# Substitutions in a minibinder against Ap4A hydrolase

Target, diadenosine tetraphosphate (Ap4A) hydrolase from Corynebacterium ammoniagenes: MTEIEPSVFTKIINGELPGRFVYRDDKCAAFLTIEPLRYGHTLVVPLKQVDKWTDLDSETWLHLSNVSQEIGEAIKTAYDTPRTGFIIAGFDVHHTHIHLFPTEEMAEFDFSKAMAADATDPKAMDEAATRLRQHLNTDENGYRLS

Starting binder, 78 residues: RELNKFEVKGFEVRAFQDDDDLYLEFEKNGESVTVDLRGDNSEEIRRFLKSAKVDTPIAELLEIFLEIIKYYKKFYGV

Predicted starting complex, target first:
């Protein structure tokens, strides 16, 4: 097996798997995780399937970082929290992704406390996506409304 | 109601909802299997893949299909 298989994130980006997108451009996409630490927990993902963020070319990394800063501000504002959490781990899905989540305390930086998918409320997930899109001025597919 | 439609490894895949029930249908060459996302699907899919006479190893296709099903279950909270 020498072929590179699309990651779950590539499949979401390509429309094979469903996603709640809040941002999208020609270099990256952002969508809600299905196992959030808190509602509003967003993954920022480059369209390029690169495993480790340290292997990204500089242009992609700088763009990803800039977009993450904007989404992070939107999360903080939308949820009225003092901070937005920022984590890169990458042990489960080998496609660079930045976790951004509303947070009020250090104890919330613990993935073992994430809500299982069957414990999430689909209406709350849809509302979270709508709320973030409004703050980011994006459509249902994450593209800027201009 | 159709929720999504795409192709994987030459199979057409449709996600759809009938009332509160969620389904995935995998189709190739006029033959299909429809799976209820709340059920156990592995044996039913394997039988379908055997009858479809595919070039790709059945174990590989089964893994791909089960991962798709697992994600849809998580996404829709089933």
């Amino acid at each position: 097996m020498t072929e590179i298989e699309p990651s779950v994130f590539t499949k979401i980006i390509n429309g094979e798997l469903p996603g709640r997108f809040v941002y999208r451009d020609d270099k990256c996409a952002a969508f809600l995780t299905i196992e959030p630490l808190r509602y509003g927990h967003t993954l920022v993902v480059p369209l390029k399937q690169v495993d480790k963020w340290t292997d990204l070319d500089s242009e992609t990394w700088l763009h990803l970082s800039n977009v993450s800063q904007e989404i992070g501000e939107a999360i903080k504002t939308a949820y009225d929290t003092p901070r937005t959490g920022f984590i890169i781990a990458g042990f489960d899905v080998h496609h660079t992704h930045i976790h951004l989540f509303p947070t009020e305390e250090m104890a919330e930086f613990d993935f073992s406390k994430a809500m299982a998918a069957d414990a999430t409320d689909p209406k709350a997930m849809d509302e979270a996506a709508t709320r973030l899109r409004q703050h980011l001025n994006t459509d249902e597919n994450g593209y800027r409304l201009s | 109601r159709e929720l999504n439609k795409f192709e994987v490894k030459g199979f057409e895949v449709r996600a759809f909802q009938d009332d509160d029930d969620l389904y995935l249908e995998f189709e190739k060459n006029g033959e299909s299997v429809t799976v209820d996302l709340r059920g156990d699907n592995s044996e039913e899919i394997r039988r379908f893949l055997k009858s479809a006479k595919v070039d790709t190893p059945i174990a590989e296709l089964l893994e791909i299909f089960l991962e798709i099903i697992k994600y849809y279950k998580k996404f829709y909270g089933v």

The site comprised the target's G15–R20 loop, loop residue I34 and helical residues V8, K11, I12, A117 and P122. The binder faced it with strand 1 (N4, F6) and helix 2 (Y71, Y72, K74, F75). All structures and effects below were predicted, not measured, and real binding may differ.

Each variant was made from, and compared with, the best design so far, called the incumbent. Substitutions always refer to the binder.

## Helix 2 and strand 1 along the target loop

E60S, F75E and Y76V together were predicted to destabilize the complex severely, leaving no reliable docking. F75 had rested on target P18, G19 and R20, while Y76 only grazed the target and E60 had no lasting contact. Glutamate probably covers that proline–glycine surface poorly, although its effect was not isolated.

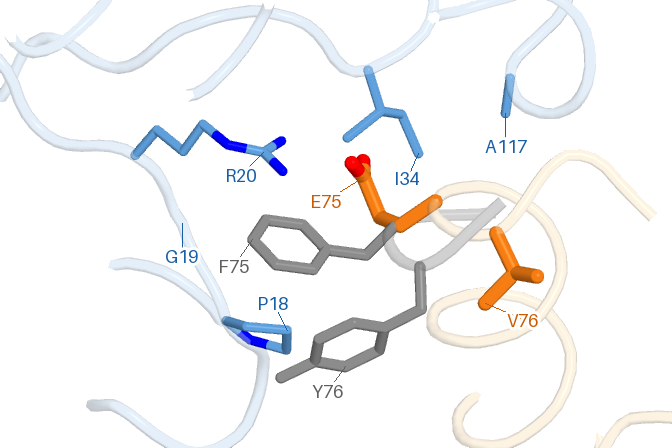
F75E and Y76V overlaid on the earlier pose near target P18, G19 and R20, with old side chains gray, new ones orange and target residues blue. Here and below, any dashes link polar atoms that lie close in one sampled model; the discussion ignores those that don't recur across predictions.

With N4L, D18E and I45L, predicted binding was improved, and this variant became the incumbent. N4 had hydrogen-bonded to the backbone of target G15 and E16, whereas leucine packed against target L17 and P18. Binder Y76 also settled onto that proline. Positions 18 and 45 made no steady contact, so the added nonpolar packing was a plausible but unproven cause.

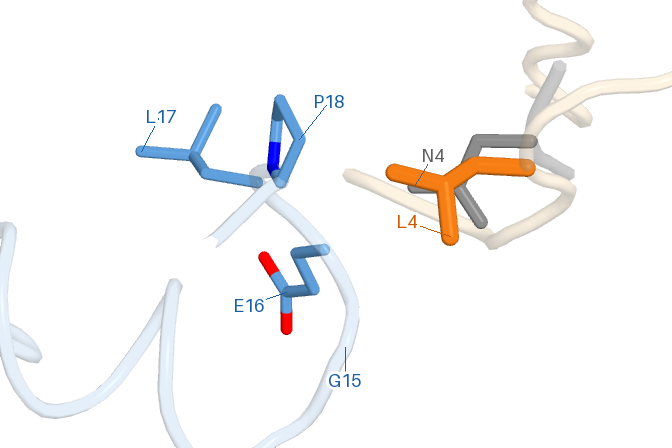
N4L beside target G15, E16, L17 and P18.

Combining F6Y, Y71K, Y72F and Y76W gave a far poorer predicted binder with no dependable placement. Y71 had touched target V8, I12, L17, P18 and I34 and hydrogen-bonded to the P18 backbone. Lysine would bring charge into this nonpolar patch, and phenylalanine lacks the hydroxyl with which Y72 could bond to the target's E16 backbone.

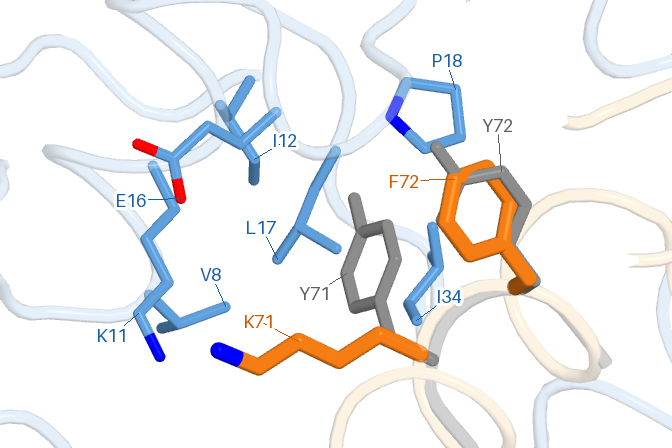
Y71K and Y72F overlaid on the earlier pose near target I12, E16, L17, P18 and I34.

Predicted binding was reduced by L4N, K74Q and F75Y. N4 regained its hydrogen bonds at the cost of leucine's packing, and Y76 left target P18. Q74 still lay against target I34 and A117 but lost lysine's salt bridge to target E35. Y75 kept the ring contacts and bonded through its backbone to target R20, apparently too little to compensate.

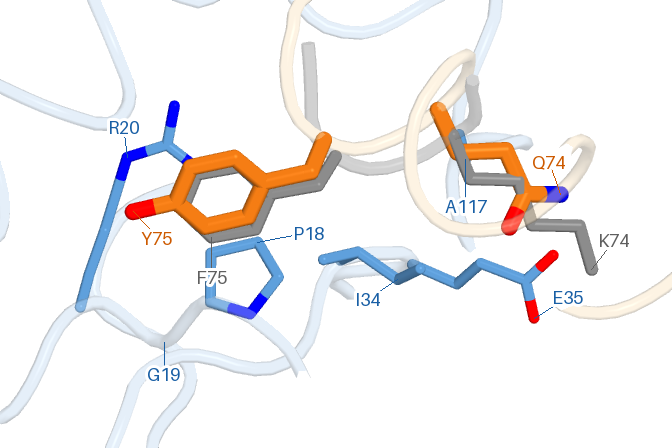
F75Y and K74Q with target P18, R20, I34, E35 and A117.

## The aromatic positions and their neighbours

F6H alone was predicted to destabilize the complex greatly, and the binder's position became uncertain. F6 had packed against target E16. The smaller, more polar histidine may cover that residue's aliphatic portion less well, but this modest contact did not fully explain so large an effect.

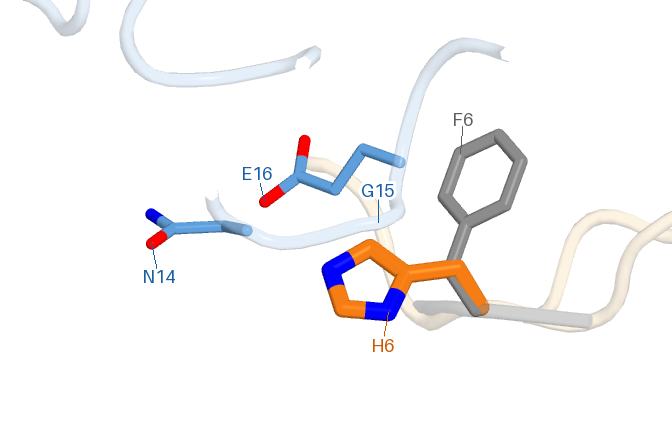
F6H overlaid on the earlier pose beside target N14, G15 and E16.

The variant carrying Y71M, K74H and Y76L was a much poorer predicted binder, with no trustworthy arrangement on the target. It gave up the ring and hydroxyl of Y71, the lysine paired with target E35, and the ring of Y76 on target P18. Hydrophobic replacements at 71 and 76 did not suffice in this combination.

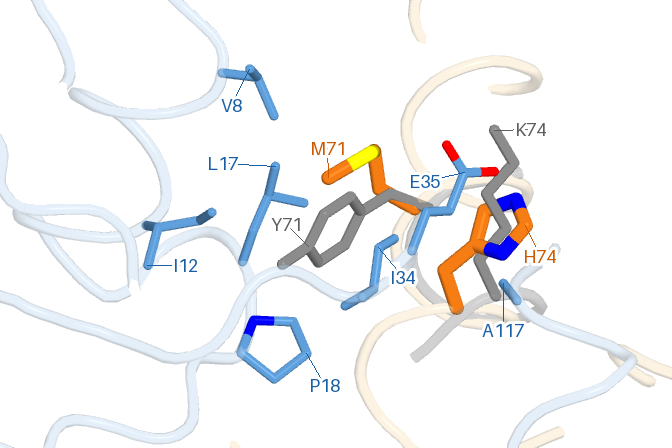
Y71M and K74H overlaid on the earlier pose near target L17, P18, I34, E35 and A117.

L4W, K9N and Y72Q sharply reduced predicted binding, and no clear docking emerged. L4 and Y72 had both leaned on target L17 and P18, while K9 had no regular contact. Tryptophan may have crowded that shared surface, and glutamine, though able to hydrogen-bond, offers no ring to cover it.

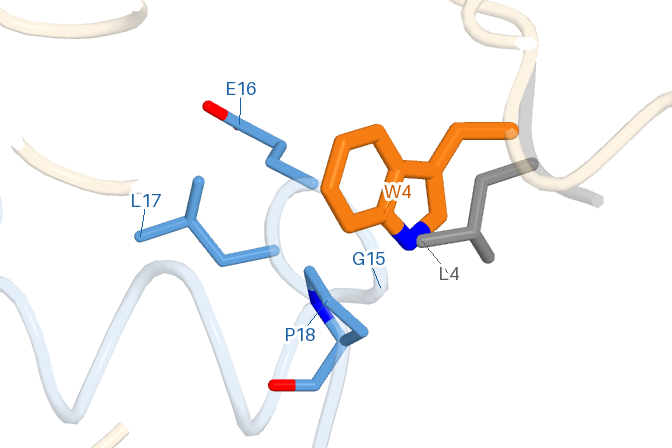
L4W overlaid on the earlier pose beside target G15, E16, L17 and P18.

For E7K, Y72R and K74N, predicted binding was greatly reduced and the binding mode was unresolved. E7 had merely brushed target E16. Likelier causes were the loss of Y72's ring from target L17 and P18, or the short, neutral asparagine replacing a lysine that had reached target I34, E35 and A117.

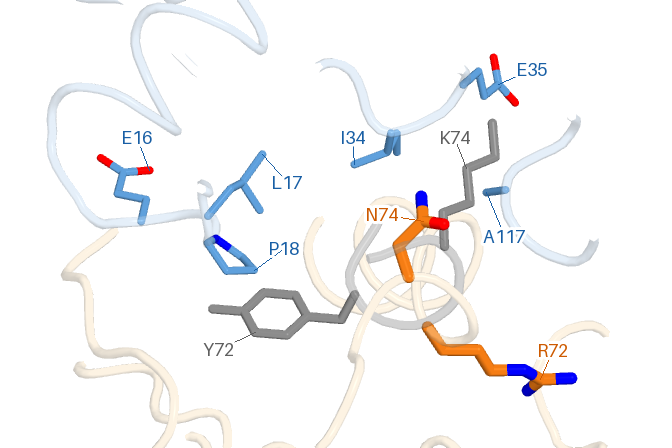
K74N and Y72R overlaid on the earlier pose near target E16, L17, P18, I34 and E35.

## Strand 1 near target E16 and the end of helix 2

E7S was predicted to stabilize the complex and was carried forward. Serine, like glutamate, scarcely reached target E16, so contacts did not account for the gain. Removing a negative charge near an acidic target residue may have helped.

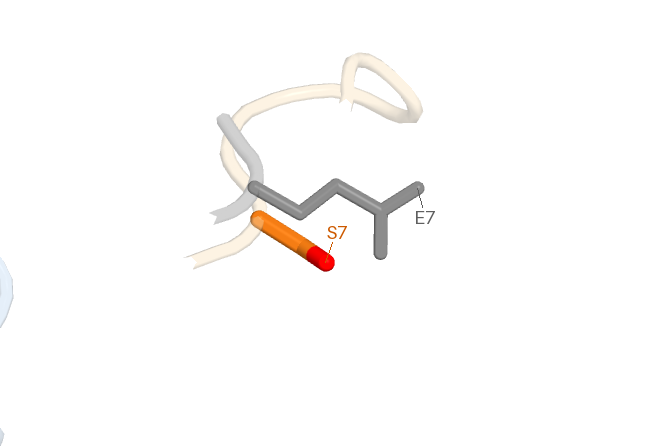
E7S, with no target residue close enough to be drawn.

L4V, F6Y, I68T and F75D produced a far poorer predicted binder whose placement was unreliable. Valine shortened the side chain on target L17 and P18, tyrosine added a hydroxyl to the ring on target E16, and threonine added polarity at the fringe of target L17. Aspartate removed F75's broad ring, probably a cost even with the target's basic R20 nearby.

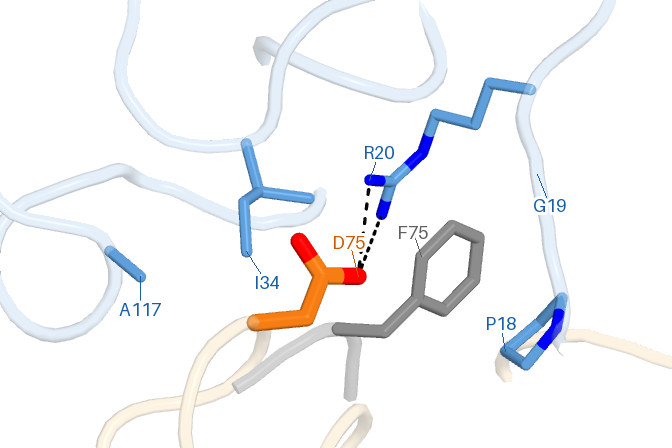
F75D with target P18, G19, R20, I34 and A117.

Together, L4K, F6Y, Y72F and F75I were predicted to destabilize the complex heavily, without a credible docked structure. Lysine put charge where leucine had met target L17 and P18, Y72 lost its hydroxyl, and branched isoleucine replaced the flat ring over target P18–R20. F6Y had appeared only in combinations, so its own effect remained unknown.

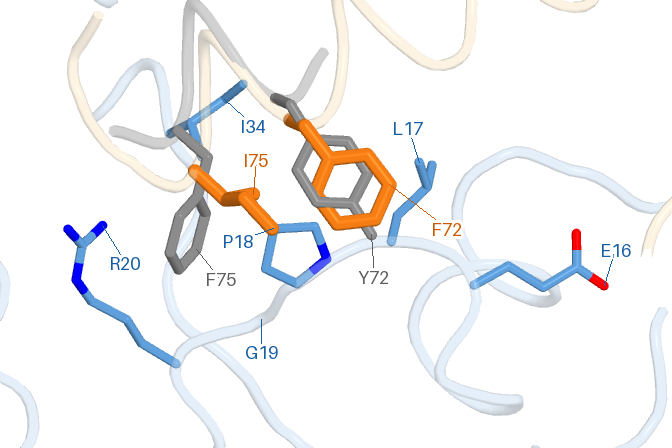
F75I and Y72F overlaid on the earlier pose along target E16–R20 and I34.

Predicted binding was improved by V8K, G39N, V54T and A59S, all of which entered the incumbent. Binder V8 had made no persistent contact, but lysine packed against target E16 and formed a salt bridge with it, despite the nearby positive charge of target K11. The other positions stayed off the interface, making this ion pair the likeliest contributor, though it was not tested alone.

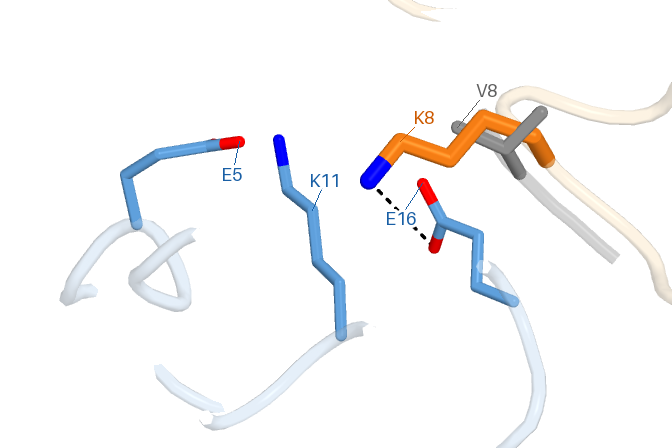
V8K with target E5, K11 and E16.

K8R, Y71L, F75M and Y76F reduced predicted binding drastically, leaving the docking in doubt. Arginine retained the charge that had paired with target E16. However, Y71 and F75 both lost rings that had covered target P18, and Y76 lost its hydroxyl beside it. The aromatic losses seemed the more probable cause.

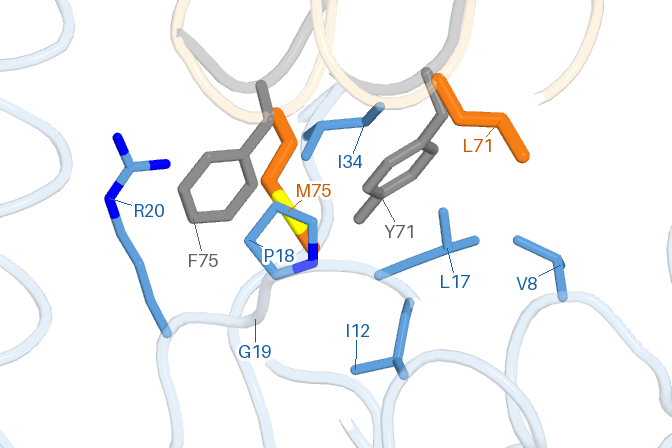
Y71L and F75M overlaid on the earlier pose near target L17, P18, G19, R20 and I34.

## The scaffold and the contact face of helix 2

L24M, in strand 3, gave a better predicted binder and was retained. Neither side chain contacted the target steadily, but binder I68 now packed against target L17. Methionine may have adjusted the binder's internal packing and thereby the seating of helix 2.

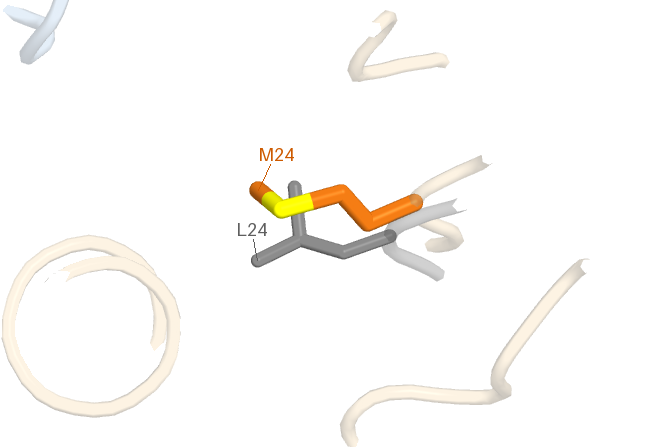
L24M, with no target residue near enough to be shown.

F6W, I68Y and F75V were predicted to destabilize the complex severely, and no convincing orientation was found. F6 and I68 had both touched target E16, with I68 also on L17, so larger rings may have crowded this region. Valine would meanwhile cover less of target P18–R20 than F75 had.

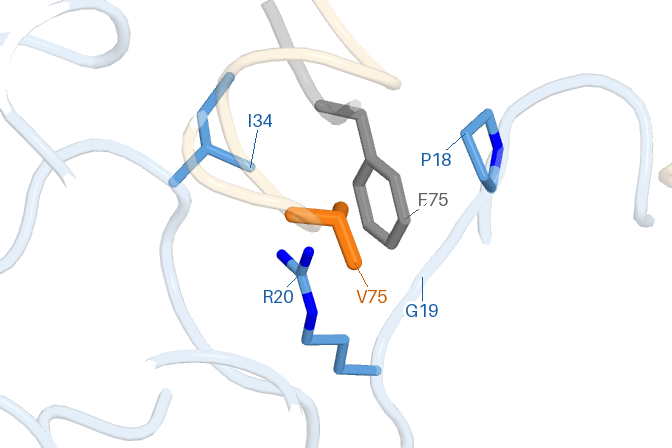
F75V overlaid on the earlier pose near target P18, G19, R20 and I34.

With S42R in helix 1 and I58V in helix 2, predicted binding was improved, and both were adopted. Neither position engaged the target before or afterwards, so the contacts offered no explanation.

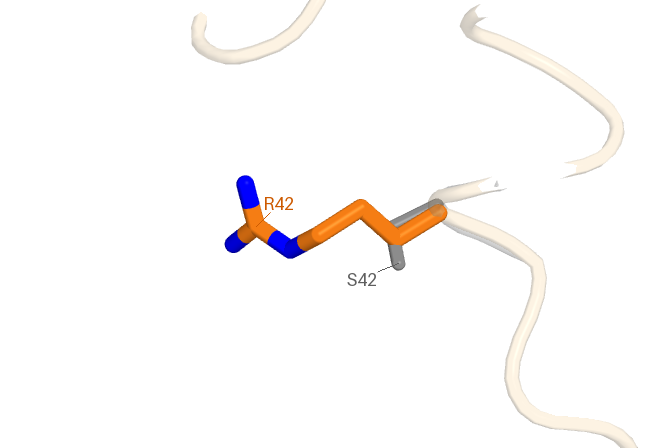
S42R, with no target residue within drawing range.

Y71F alone yielded a far poorer predicted binder, and the binder shifted on the target. The ring kept target V8, L17 and P18 but exchanged I34 for I12. Binder L4 lost target G15, I68 lost target L17, and Y72 lost its hydrogen bond to the target's E16 backbone. Since only a hydroxyl had been removed, that group probably helped position the interface, although its earlier bond to target P18 was not evident in this incumbent.

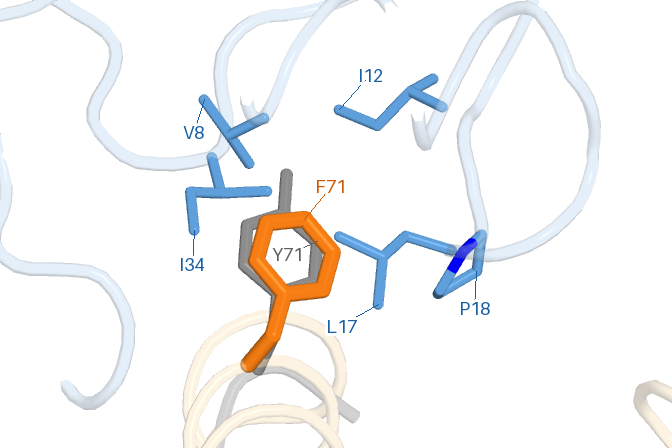
Y71F with target V8, I12, L17, P18 and I34.

## The complete interface

The best design was the incumbent established by S42R and I58V, which also carried N4L, E7S, V8K, D18E, L24M, G39N, I45L, V54T and A59S. Its predicted binding was greatly improved over the start, and its interface was modelled with confidence.

Final binder: RELLKFSKKGFEVRAFQEDDDLYMEFEKNGESVTVDLRNDNREELRRFLKSAKTDTPVSELLEIFLEIIKYYKKFYGV

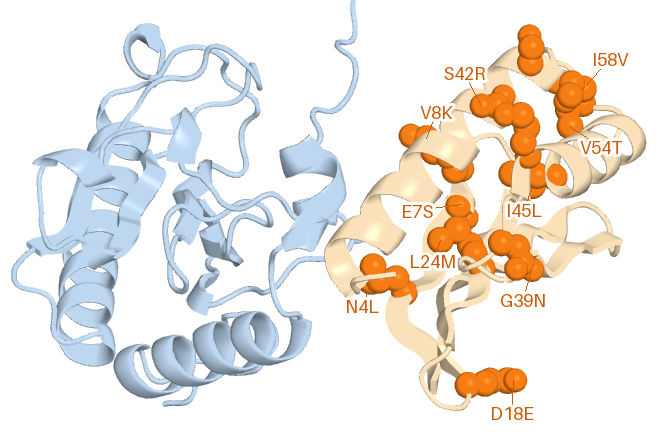
The final complex, with the target pale blue, the binder pale orange and side chains differing from the start shown as orange spheres.

The predictions favored enclosing the target's L17 and P18 with aromatic and aliphatic side chains. On helix 2, this meant tyrosine at 71 against target V8, L17, P18 and I34, tyrosine at 72 bonding to the target's E16 backbone, and phenylalanine at 75 over target P18–R20. Binder I68 and Y76 added packing, and K74 lay along target I34 and A117, although its salt bridge to E35 did not persist. On strand 1, they favored leucine at 4 against the target loop and, around target E16, phenylalanine at 6, serine rather than glutamate at 7, and lysine at 8.

The clearest changes to avoid were F6H and Y71F, each predicted to be very costly alone. Removing the rings at 71, 72 or 75, or placing charge on the nonpolar patch, was also disfavored, though only in combinations. Some predicted gains came from positions outside the interface, so the scaffold behind these contacts also merits variation.